The target is a eukaryotic KOW domain-containing protein.

Target sequence: MHVKVGDTVKVISGNDKGKIGEVTTVMKHNSKIVVKDINLKTKHVKSREEDEQGRIIKIEAPIHSSNVMLYSKEKNVASRVGHKTLDNGKRVRYLLKTGEIIDSAENWKRAVKEKEKSTEVAAAA

Starting nanobody, numbered sequentially along the chain: QVQLQESGGGLVQPGGSLRLSCAASGFTISKNIMYWVRQAPEKGLEWVSTIDDQRGDTYYKDSVKGRFTVSRDNAKNTLYLQMNSLKPEDAAQYYCAAMITRGGKLYEYRGQGTQVTVSS

Predicted complex (target, then binder):
């Protein structure tokens, strides 16, 4: 399965086509995923108190992982995933279209921090 | 000491052509993923085209396929974007960018950009 929990994805088919959200659950056995605010279903929750009405809530139902692509929020593009080995030997997923590493939010945060330092040095010069 | 310098922007009429250049220094463009992004006023960045670091495979945003061609000259360490059949919606600041992985870290470098204006 090409998606993991925490990935940002774009829905490419179905009633939610074009919507973007974060994967909250991966169900490997049936290749389904839950994406925040995607495929919302209305559910009635029974009240435990006699004098209260039941509640209506919305719950994200699973969708098949084939209905999504990984998405770069910064560059506004959906992309297929490639694999590469970094110079430290670590194997990671990356977006084919942008080269962005998607296997670690820590790696992405560090790249943004290093970019800010490079911009600061260039401005000082 | 990565630097990217875009050039070749300007004013063209609809249907016209421009060739953008991006001179790179401090790294080898053929060993890194290179891409073009653009930004129109009051809009977010929009990915346009990529040439990868494997066999030089190219990718294009659907709205520019058949009109734009990304290429590189490895001897000059320069990335190009040939833009044909330009439309008003292509008007934007165009940026050359590189995604460089080093030491297990990801670095994005982006040039200052070059303006493309399409008007009749």
């Amino acid at each position: 399965m090409h998606v993991k929990v925490g990935d940002t994805v774009k829905v490419i088919s179905g009633n939610d086509k074009g919507k973007i959200g974060e994967v909250t659950t991966v169900m490997k056995h049936n290749s389904k995923i839950v994406v925040k605010d995607i495929n919302l279903k209305t559910k009635h929750v029974k009240s435990r108190e006699e004098d209260e009405q039941g509640r209506i809530i919305k719950i994200e139902a699973p969708i098949h992982s084939s209905n999504v692509m990984l998405y770069s929020k910064e560059k506004n593009v959906a992309s297929r995933v490639g694999h590469k080995t970094l110079d430290n030997g670590k194997r990671v997923r990356y977006l084919l279209k942008t080269g962005e590493i998607i296997d670690s939010a820590e790696n992405w945060k560090r790249a943004v921090k290093e970019k800010e330092k490079s911009t600061e040095v260039a401005a000082a010069a | 000491q990565v630097q990217l310098q875009e050039s070749g922007g300007g004013l063209v009429q609809p249907g016209g052509s421009l060739r953008l250049s991006c001179a790179a220094s401090g790294f080898t463009i053929s060993k890194n993923i290179m891409y073009w992004v653009r930004q129109a006023p009051e809009k977010g960045l929009e990915w346009v085209s990529t040439i990868d670091d494997q066999r030089g495979d190219t990718y294009y945003k659907d709205s520019v396929k058949g009109r734009f061609t990304v290429s590189r000259d490895n001897a000059k360490n320069t990335l190009y974007l040939q833009m044909n059949s330009l439309k008003p919606e292509d008007a934007a600041q165009y940026y050359c960018a590189a995604m460089i992985t080093r030491g297990g870290k990801l670095y994005e470098y982006r040039g200052q950009g070059t303006q493309v204006t399409v008007s009749s």

All structures and binding outcomes here are computational estimates, and none has been measured.

## Variant 1: M99K and Y107R

With M99K and Y107R, both in CDR3, the nanobody is predicted to bind more weakly than the starting design, which remains the incumbent. Its M99 lies against target G99 and E100, while Y107 only grazes target A111 and E114. The variant cannot be placed reliably, so its contacts are unknown. Putting a charge at the more engaged position, 99, is the likelier problem, but the pair doesn't establish that.

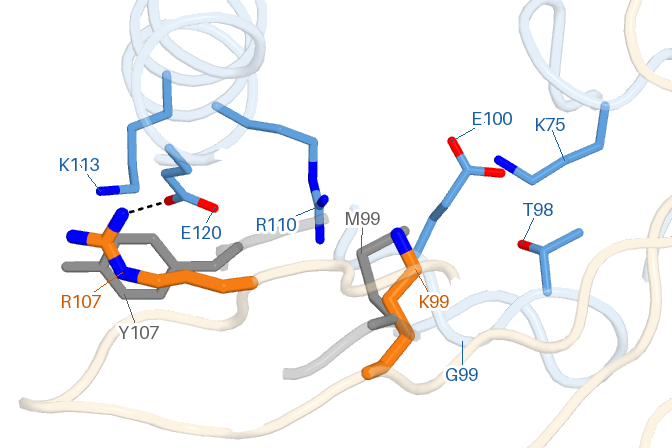
M99K and Y107R near target T98, G99, E100 and K113, with old side chains gray, new ones orange and target residues blue. Only one of the repeated predictions is pictured each time, with dashes for its possible hydrogen bonds; the text counts only contacts that most of the models share.

## Variant 2: I33P and Q54G

Predicted affinity is lower for I33P in CDR1 combined with Q54G in CDR2. Binder I33 rests on target Y94, whereas Q54 has no consistent partner. No dependable binding mode emerges afterward. Proline may spoil the hydrophobic contact or distort the backbone, though added flexibility from glycine could also matter.

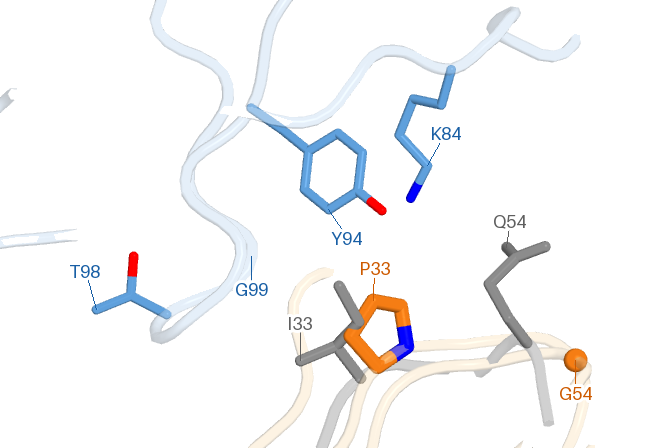
I33P and Q54G with target K84, Y94, T98 and G99.

## Variant 3: Y107H

Y107H in CDR3 leaves predicted affinity about the same and is not kept. The tyrosine's marginal contact with target A111 and E114 disappears, and histidine finds no stable replacement. That suggests the ring contributes little in this pose.

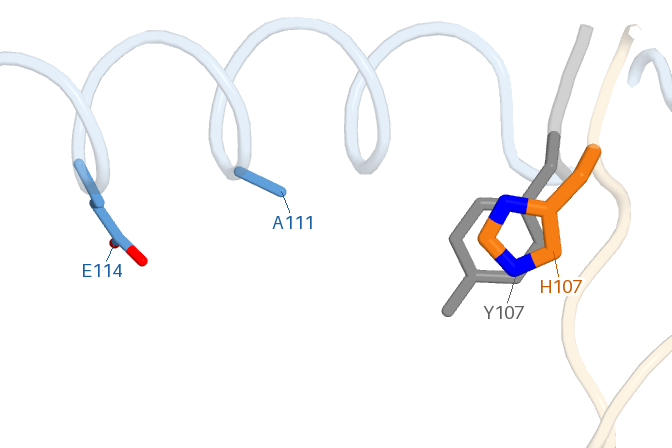
Y107H beside target A111 and E114.

## Variant 4: M99H

The M99H variant is predicted to bind about as tightly as the incumbent, which stays. Histidine preserves methionine's packing against target loop residues G99 and E100 and adds a hydrogen bond to the backbone of target T98. Meanwhile, binder R110 loses its salt bridge to target E74, so gain and loss may cancel.

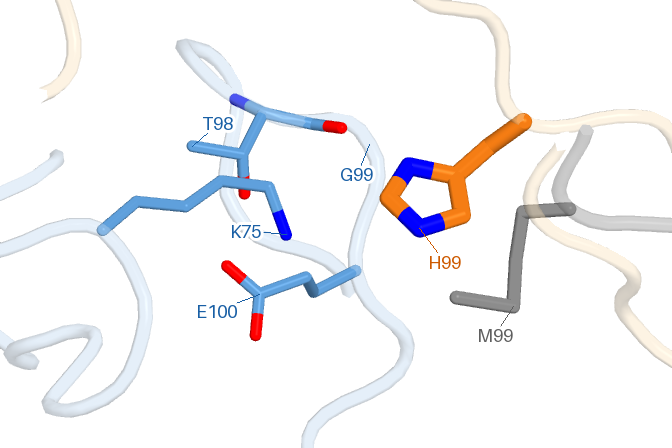
M99H with target K75, T98, G99 and E100.

## Variant 5: E108K

Reversing a CDR3 charge with E108K lowers predicted affinity. Binder E108 forms a salt bridge with target K75, although it also sits near the negative target E74. Lysine could in principle pair with E74, but the model finds no convincing arrangement. A reasonable inference is that attracting K75 matters more than relieving the repulsion from its neighbor.

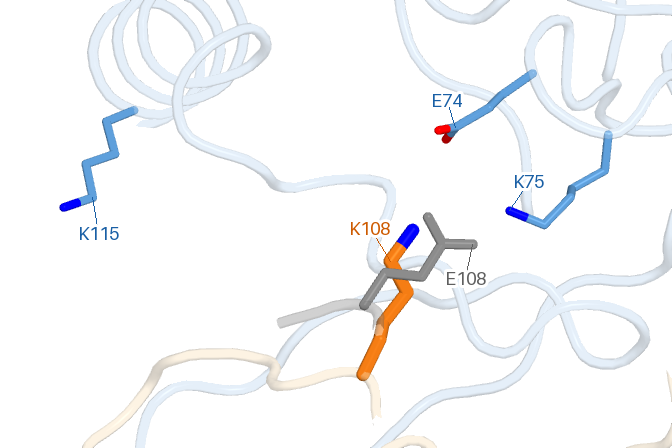
E108K near target E74, K75 and K115.

## Variant 6: R102H and E108Y

Together, the CDR3 edits R102H and E108Y give weaker predicted binding. Binder R102 merely brushes target D87, while E108 supplies the salt bridge to target K75, which a neutral tyrosine cannot form. The new geometry is uncertain and neither edit is tested alone, but the result fits a preference for an acid at 108.

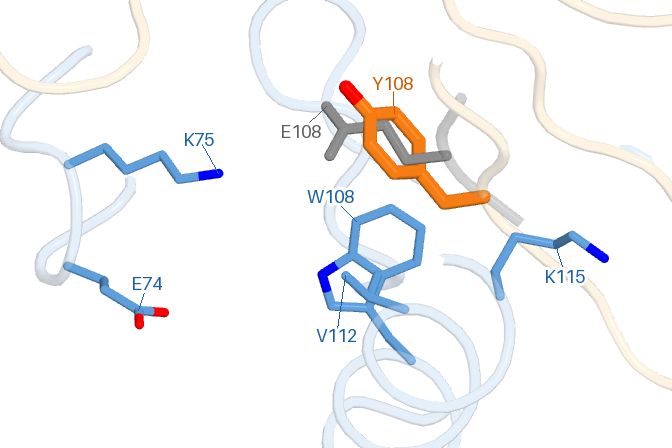
E108Y with target E74, K75, W108, V112 and K115.

## Variant 7: T50Y

With T50Y in CDR2, the nanobody is predicted to bind more weakly. The small threonine tucks against target K97 and hydrogen-bonds to its backbone. The tyrosine variant has no well-defined pose. Although it also offers a hydroxyl, that group sits at the end of a large ring, which probably cannot fit so close to the target loop.

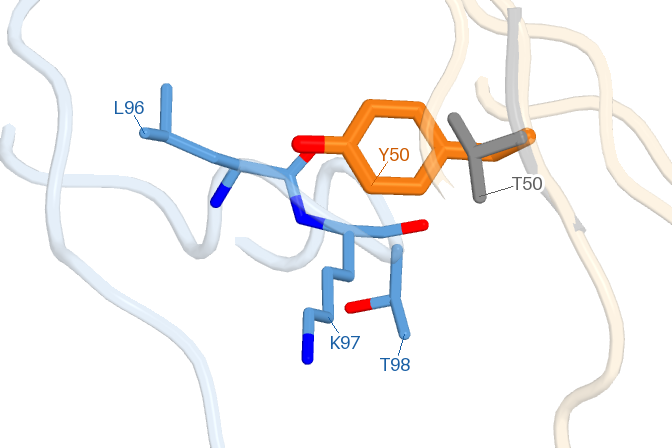
T50Y laid onto the incumbent's pose, beside target L96, K97 and T98.

## Variant 8: M99N

Predicted affinity is higher with M99N in CDR3, and this variant becomes the incumbent. Asparagine retains the packing against target G99 and E100 and gains a hydrogen bond to the backbone of target T98. The nanobody shifts on the target, and its R110 loses the salt bridge to target E74.

Histidine makes the same trade without a benefit, so the hydrogen bond alone is not the explanation. The smaller amide may let the surfaces settle together more comfortably while making that bond.

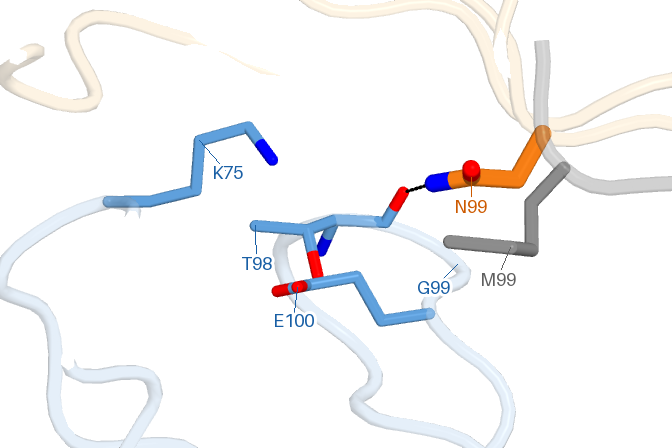
M99N with target K75, T98, G99 and E100.

## Variant 9: T50Y

On the N99 background, T50Y is predicted to bind much more weakly than the incumbent. Binder T50 still holds target K97 through packing and a backbone hydrogen bond, and tyrosine again leaves the complex unresolved. The shifted pose apparently makes no extra room for a ring.

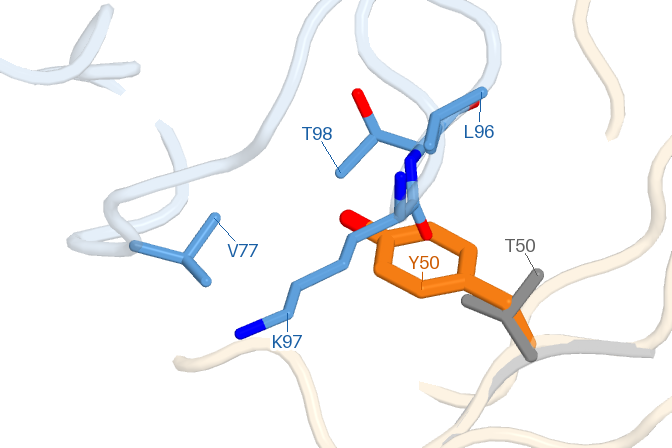
T50Y superimposed on the incumbent's pose, with target V77, L96, K97 and T98.

## Variant 10: Y35E and T50Y

Pairing Y35E in CDR1 with T50Y makes predicted affinity far lower. In the incumbent, Y35 packs against target K75 and T98, spanning two loops, next to where T50 meets target K97. The variant's contacts cannot be assigned. Since T50Y alone causes a large drop, this says little about glutamate at 35, except that it provides no rescue.

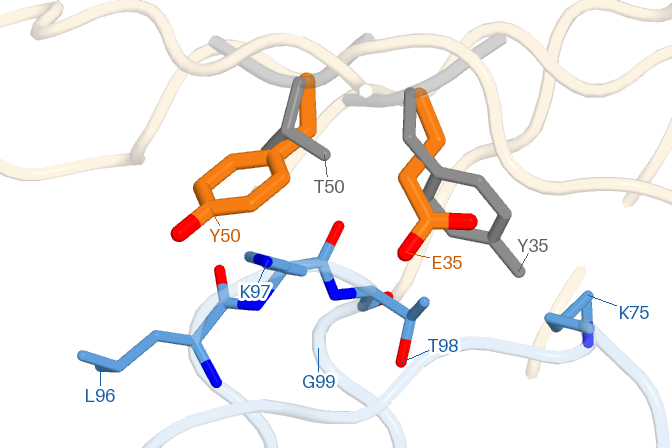
Y35E and T50Y laid onto the incumbent's pose, near target K75, K97 and T98.

## Variant 11: Y35D

Y35D by itself is predicted to bind far more weakly. An acid near target K75 might look attractive, but no trustworthy pose results. The likely explanation is that tyrosine's broad ring covers target K75 and T98 in a way that a short, charged aspartate cannot. Burying that charge without a well-placed partner would also be costly.

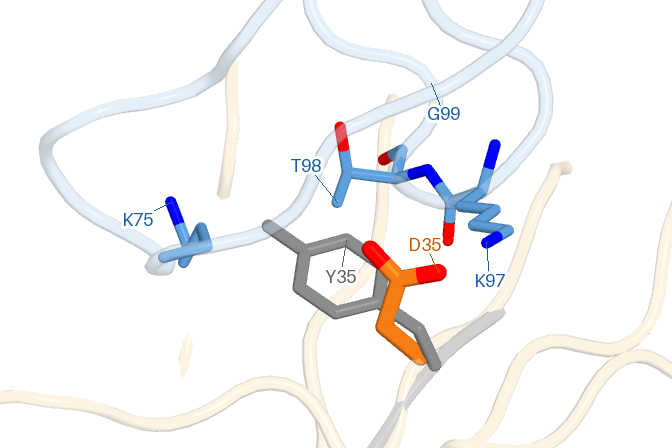
Y35D overlaid on the incumbent's pose, with target K75, K97, T98 and G99.

## Variant 12: G104S and Y107R

With G104S and Y107R in CDR3, the nanobody is predicted to bind more tightly, and both edits carry forward. Beforehand, G104 hydrogen-bonds through its backbone to target D87, and Y107, in the N99 design, packs against and hydrogen-bonds to target S118. Afterward, S104 only skims target D87, N88 and W108, and R107 has no lasting partner.

These contacts don't explain the gain, and neither edit can take sole credit. R107 is at least tolerated here, which adds to the suspicion of M99K in variant 1.

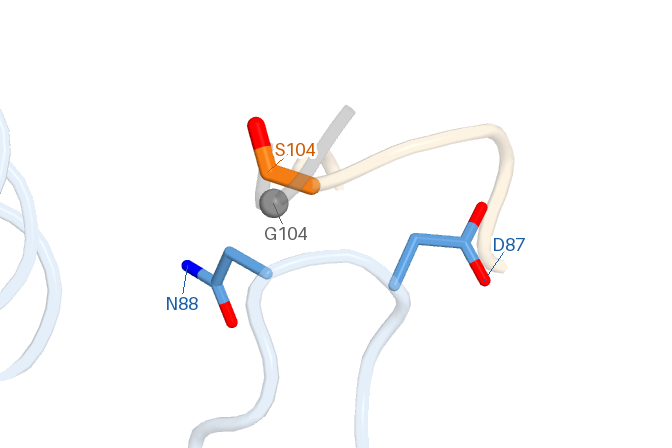
G104S beside target D87 and N88.

## Variant 13: T50Y and L106R

Predicted affinity falls sharply when T50Y accompanies the CDR3 edit L106R. The incumbent's L106 lies against target E100 and I101, and T50 keeps its hold on target K97. The variant has no reliable placement. T50Y could account for the loss by itself, so the effect of arginine at 106 stays open.

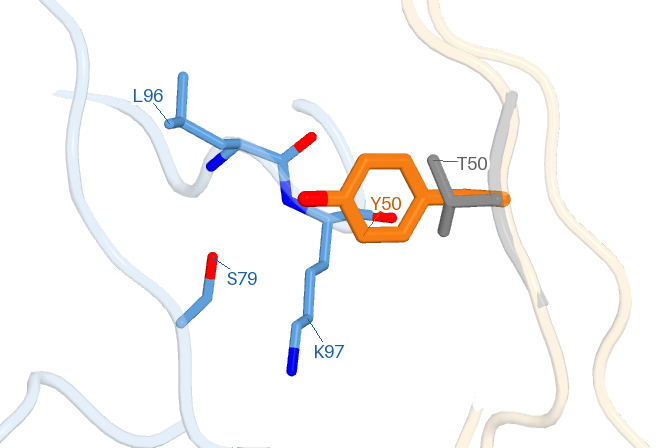
T50Y laid onto the incumbent's pose, near target S79, L96 and K97.

## Variant 14: Y59L and S104G

Y59L in CDR2 plus S104G in CDR3 leaves predicted affinity essentially unchanged, so the incumbent stands. Binder Y59 lightly touches target R80 and K97, whereas leucine packs against K97. Glycine at 104 is as loosely engaged as serine, just reaching target L86 and D87, and binder L106 gains contact with target W108. Unless the edits offset each other, neither Y59 nor the serine hydroxyl seems essential.

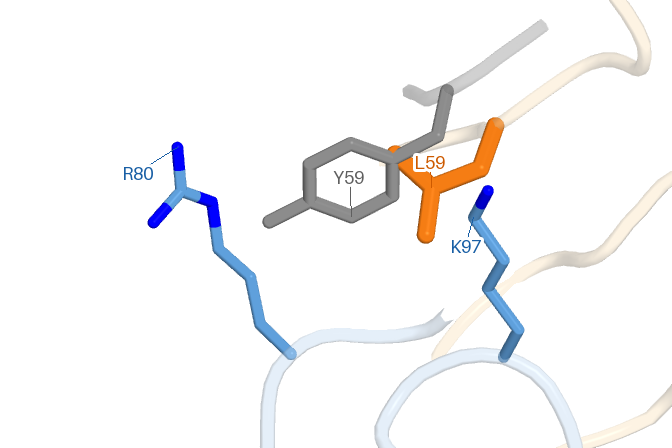
Y59L with target R80 and K97.

## Variant 15: I33L

The CDR1 edit I33L gives lower predicted affinity. Isoleucine packs against target Y94 and T98, while leucine keeps T98, picks up target G99 and loses Y94. The two side chains are equal in size, so shape is the probable cause: isoleucine's branching seems better suited to meeting the aromatic ring on the target strand.

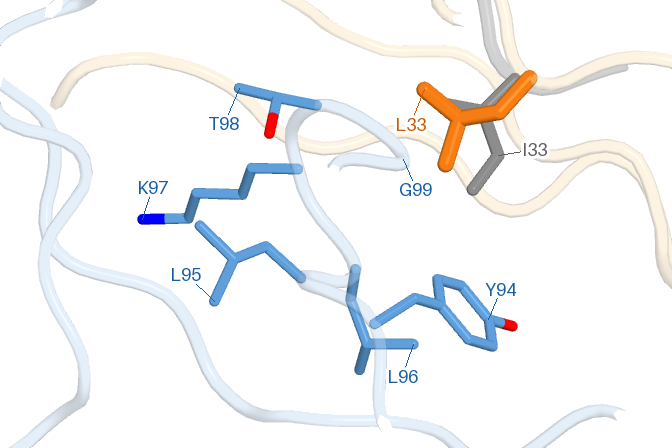
I33L beside the target stretch from Y94 to G99.

## Variant 16: S104V and L106S

The CDR3 pair S104V and L106S is predicted to bind much more tightly and becomes the incumbent. Where S104 makes only glancing contacts, valine packs against target L86 and N88. Serine at 106 keeps leucine's contact with target I101 but gives up target E100, and framework L45 loses its backbone hydrogen bond to target N76.

Hydrophobic packing between valine and target L86 is a plausible source of the gain. However, the smaller residue at 106 may also help CDR3 settle, and no variant separates the two.

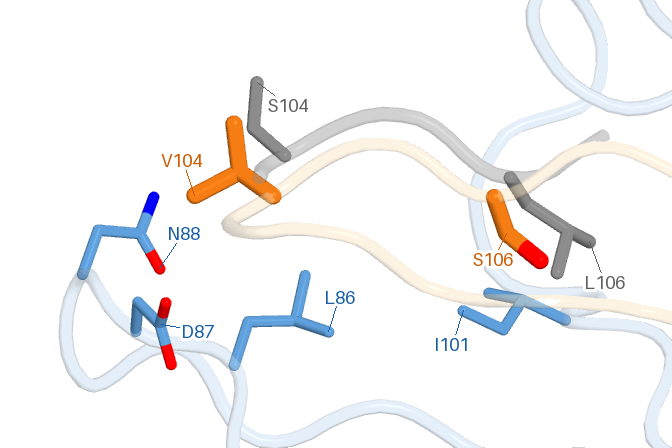
S104V and L106S with target L86, D87, N88 and I101, the old binder laid onto the new pose.

## Variant 17: Y35S and T101Y

Predicted affinity is far lower with Y35S in CDR1 and T101Y in CDR3. Serine hydrogen-bonds to the backbone of target K97 but loses tyrosine's packing against target K75 and T98. At binder position 101, threonine's hydrogen bond to target K84 gives way to packing against target K84 and I101 and a bond to the backbone of target G99.

Binder L45 regains its bond to target N76, but I33 loses target T98 and V104 loses target L86. The new hydrogen bonds apparently cannot repay the lost packing, though either edit could be responsible.

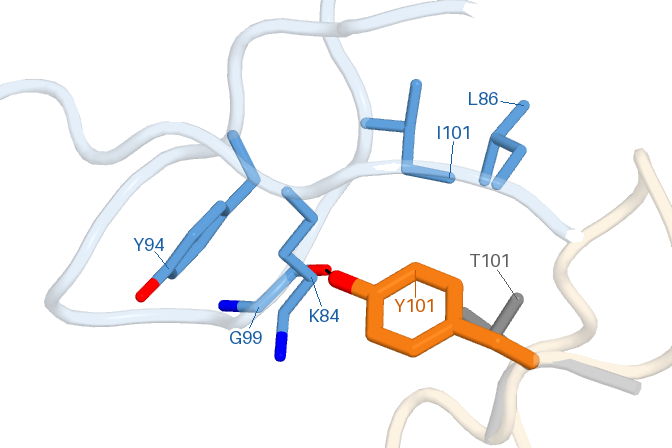
T101Y with target K84, L86, Y94, G99 and I101.

## What the predictions favor

The best design is variant 16, predicted to bind much more tightly than the start, with a confidently modelled interface. Relative to the start, it carries M99N, G104V, L106S and Y107R.

Final sequence: QVQLQESGGGLVQPGGSLRLSCAASGFTISKNIMYWVRQAPEKGLEWVSTIDDQRGDTYYKDSVKGRFTVSRDNAKNTLYLQMNSLKPEDAAQYYCAANITRGVKSREYRGQGTQVTVSS

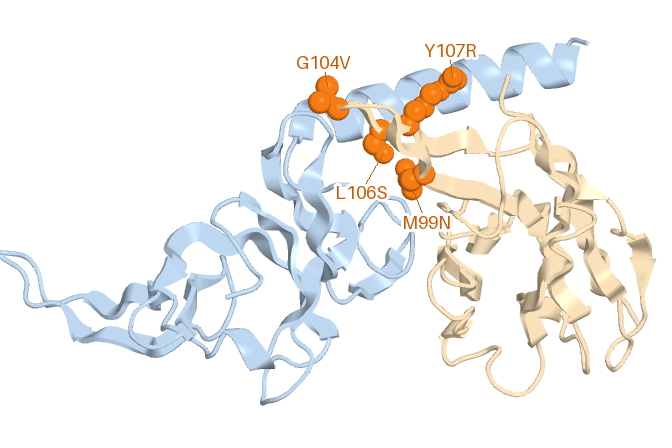
The final complex, with the target pale blue, the binder pale orange and side chains that differ from the start as orange spheres.

The predictions favor a close fit around target K75 and the target loop from K97 to I101. On the binder, that means isoleucine at 33 against target Y94, an aromatic ring at 35 across target K75 and T98, and an acid at 108 to pair with K75. Compact polar side chains suit the loop's backbone, with binder T50 bonding to target K97 and N99 to target T98. Framework V37 and W47 also engage target K75, and W47 lies against target V77 and K97, although neither framework position is varied.

Further along CDR3, the favored combination has T101 hydrogen-bonding to target K84, a small hydrophobic valine at 104 against target L86 and N88, and serine at 106 beside target I101. Binder positions 59 and 107 appear more permissive.

The predictions argue against a bulky ring at 50, aspartate at 35, lysine at 108 and even leucine at 33. Evidence against lysine at 99, proline at 33 and tyrosine at 101 is less direct, because each comes with another edit. On this surface, an added hydrogen bond does not reliably raise predicted affinity, so check which packing contacts an edit gives up to make it.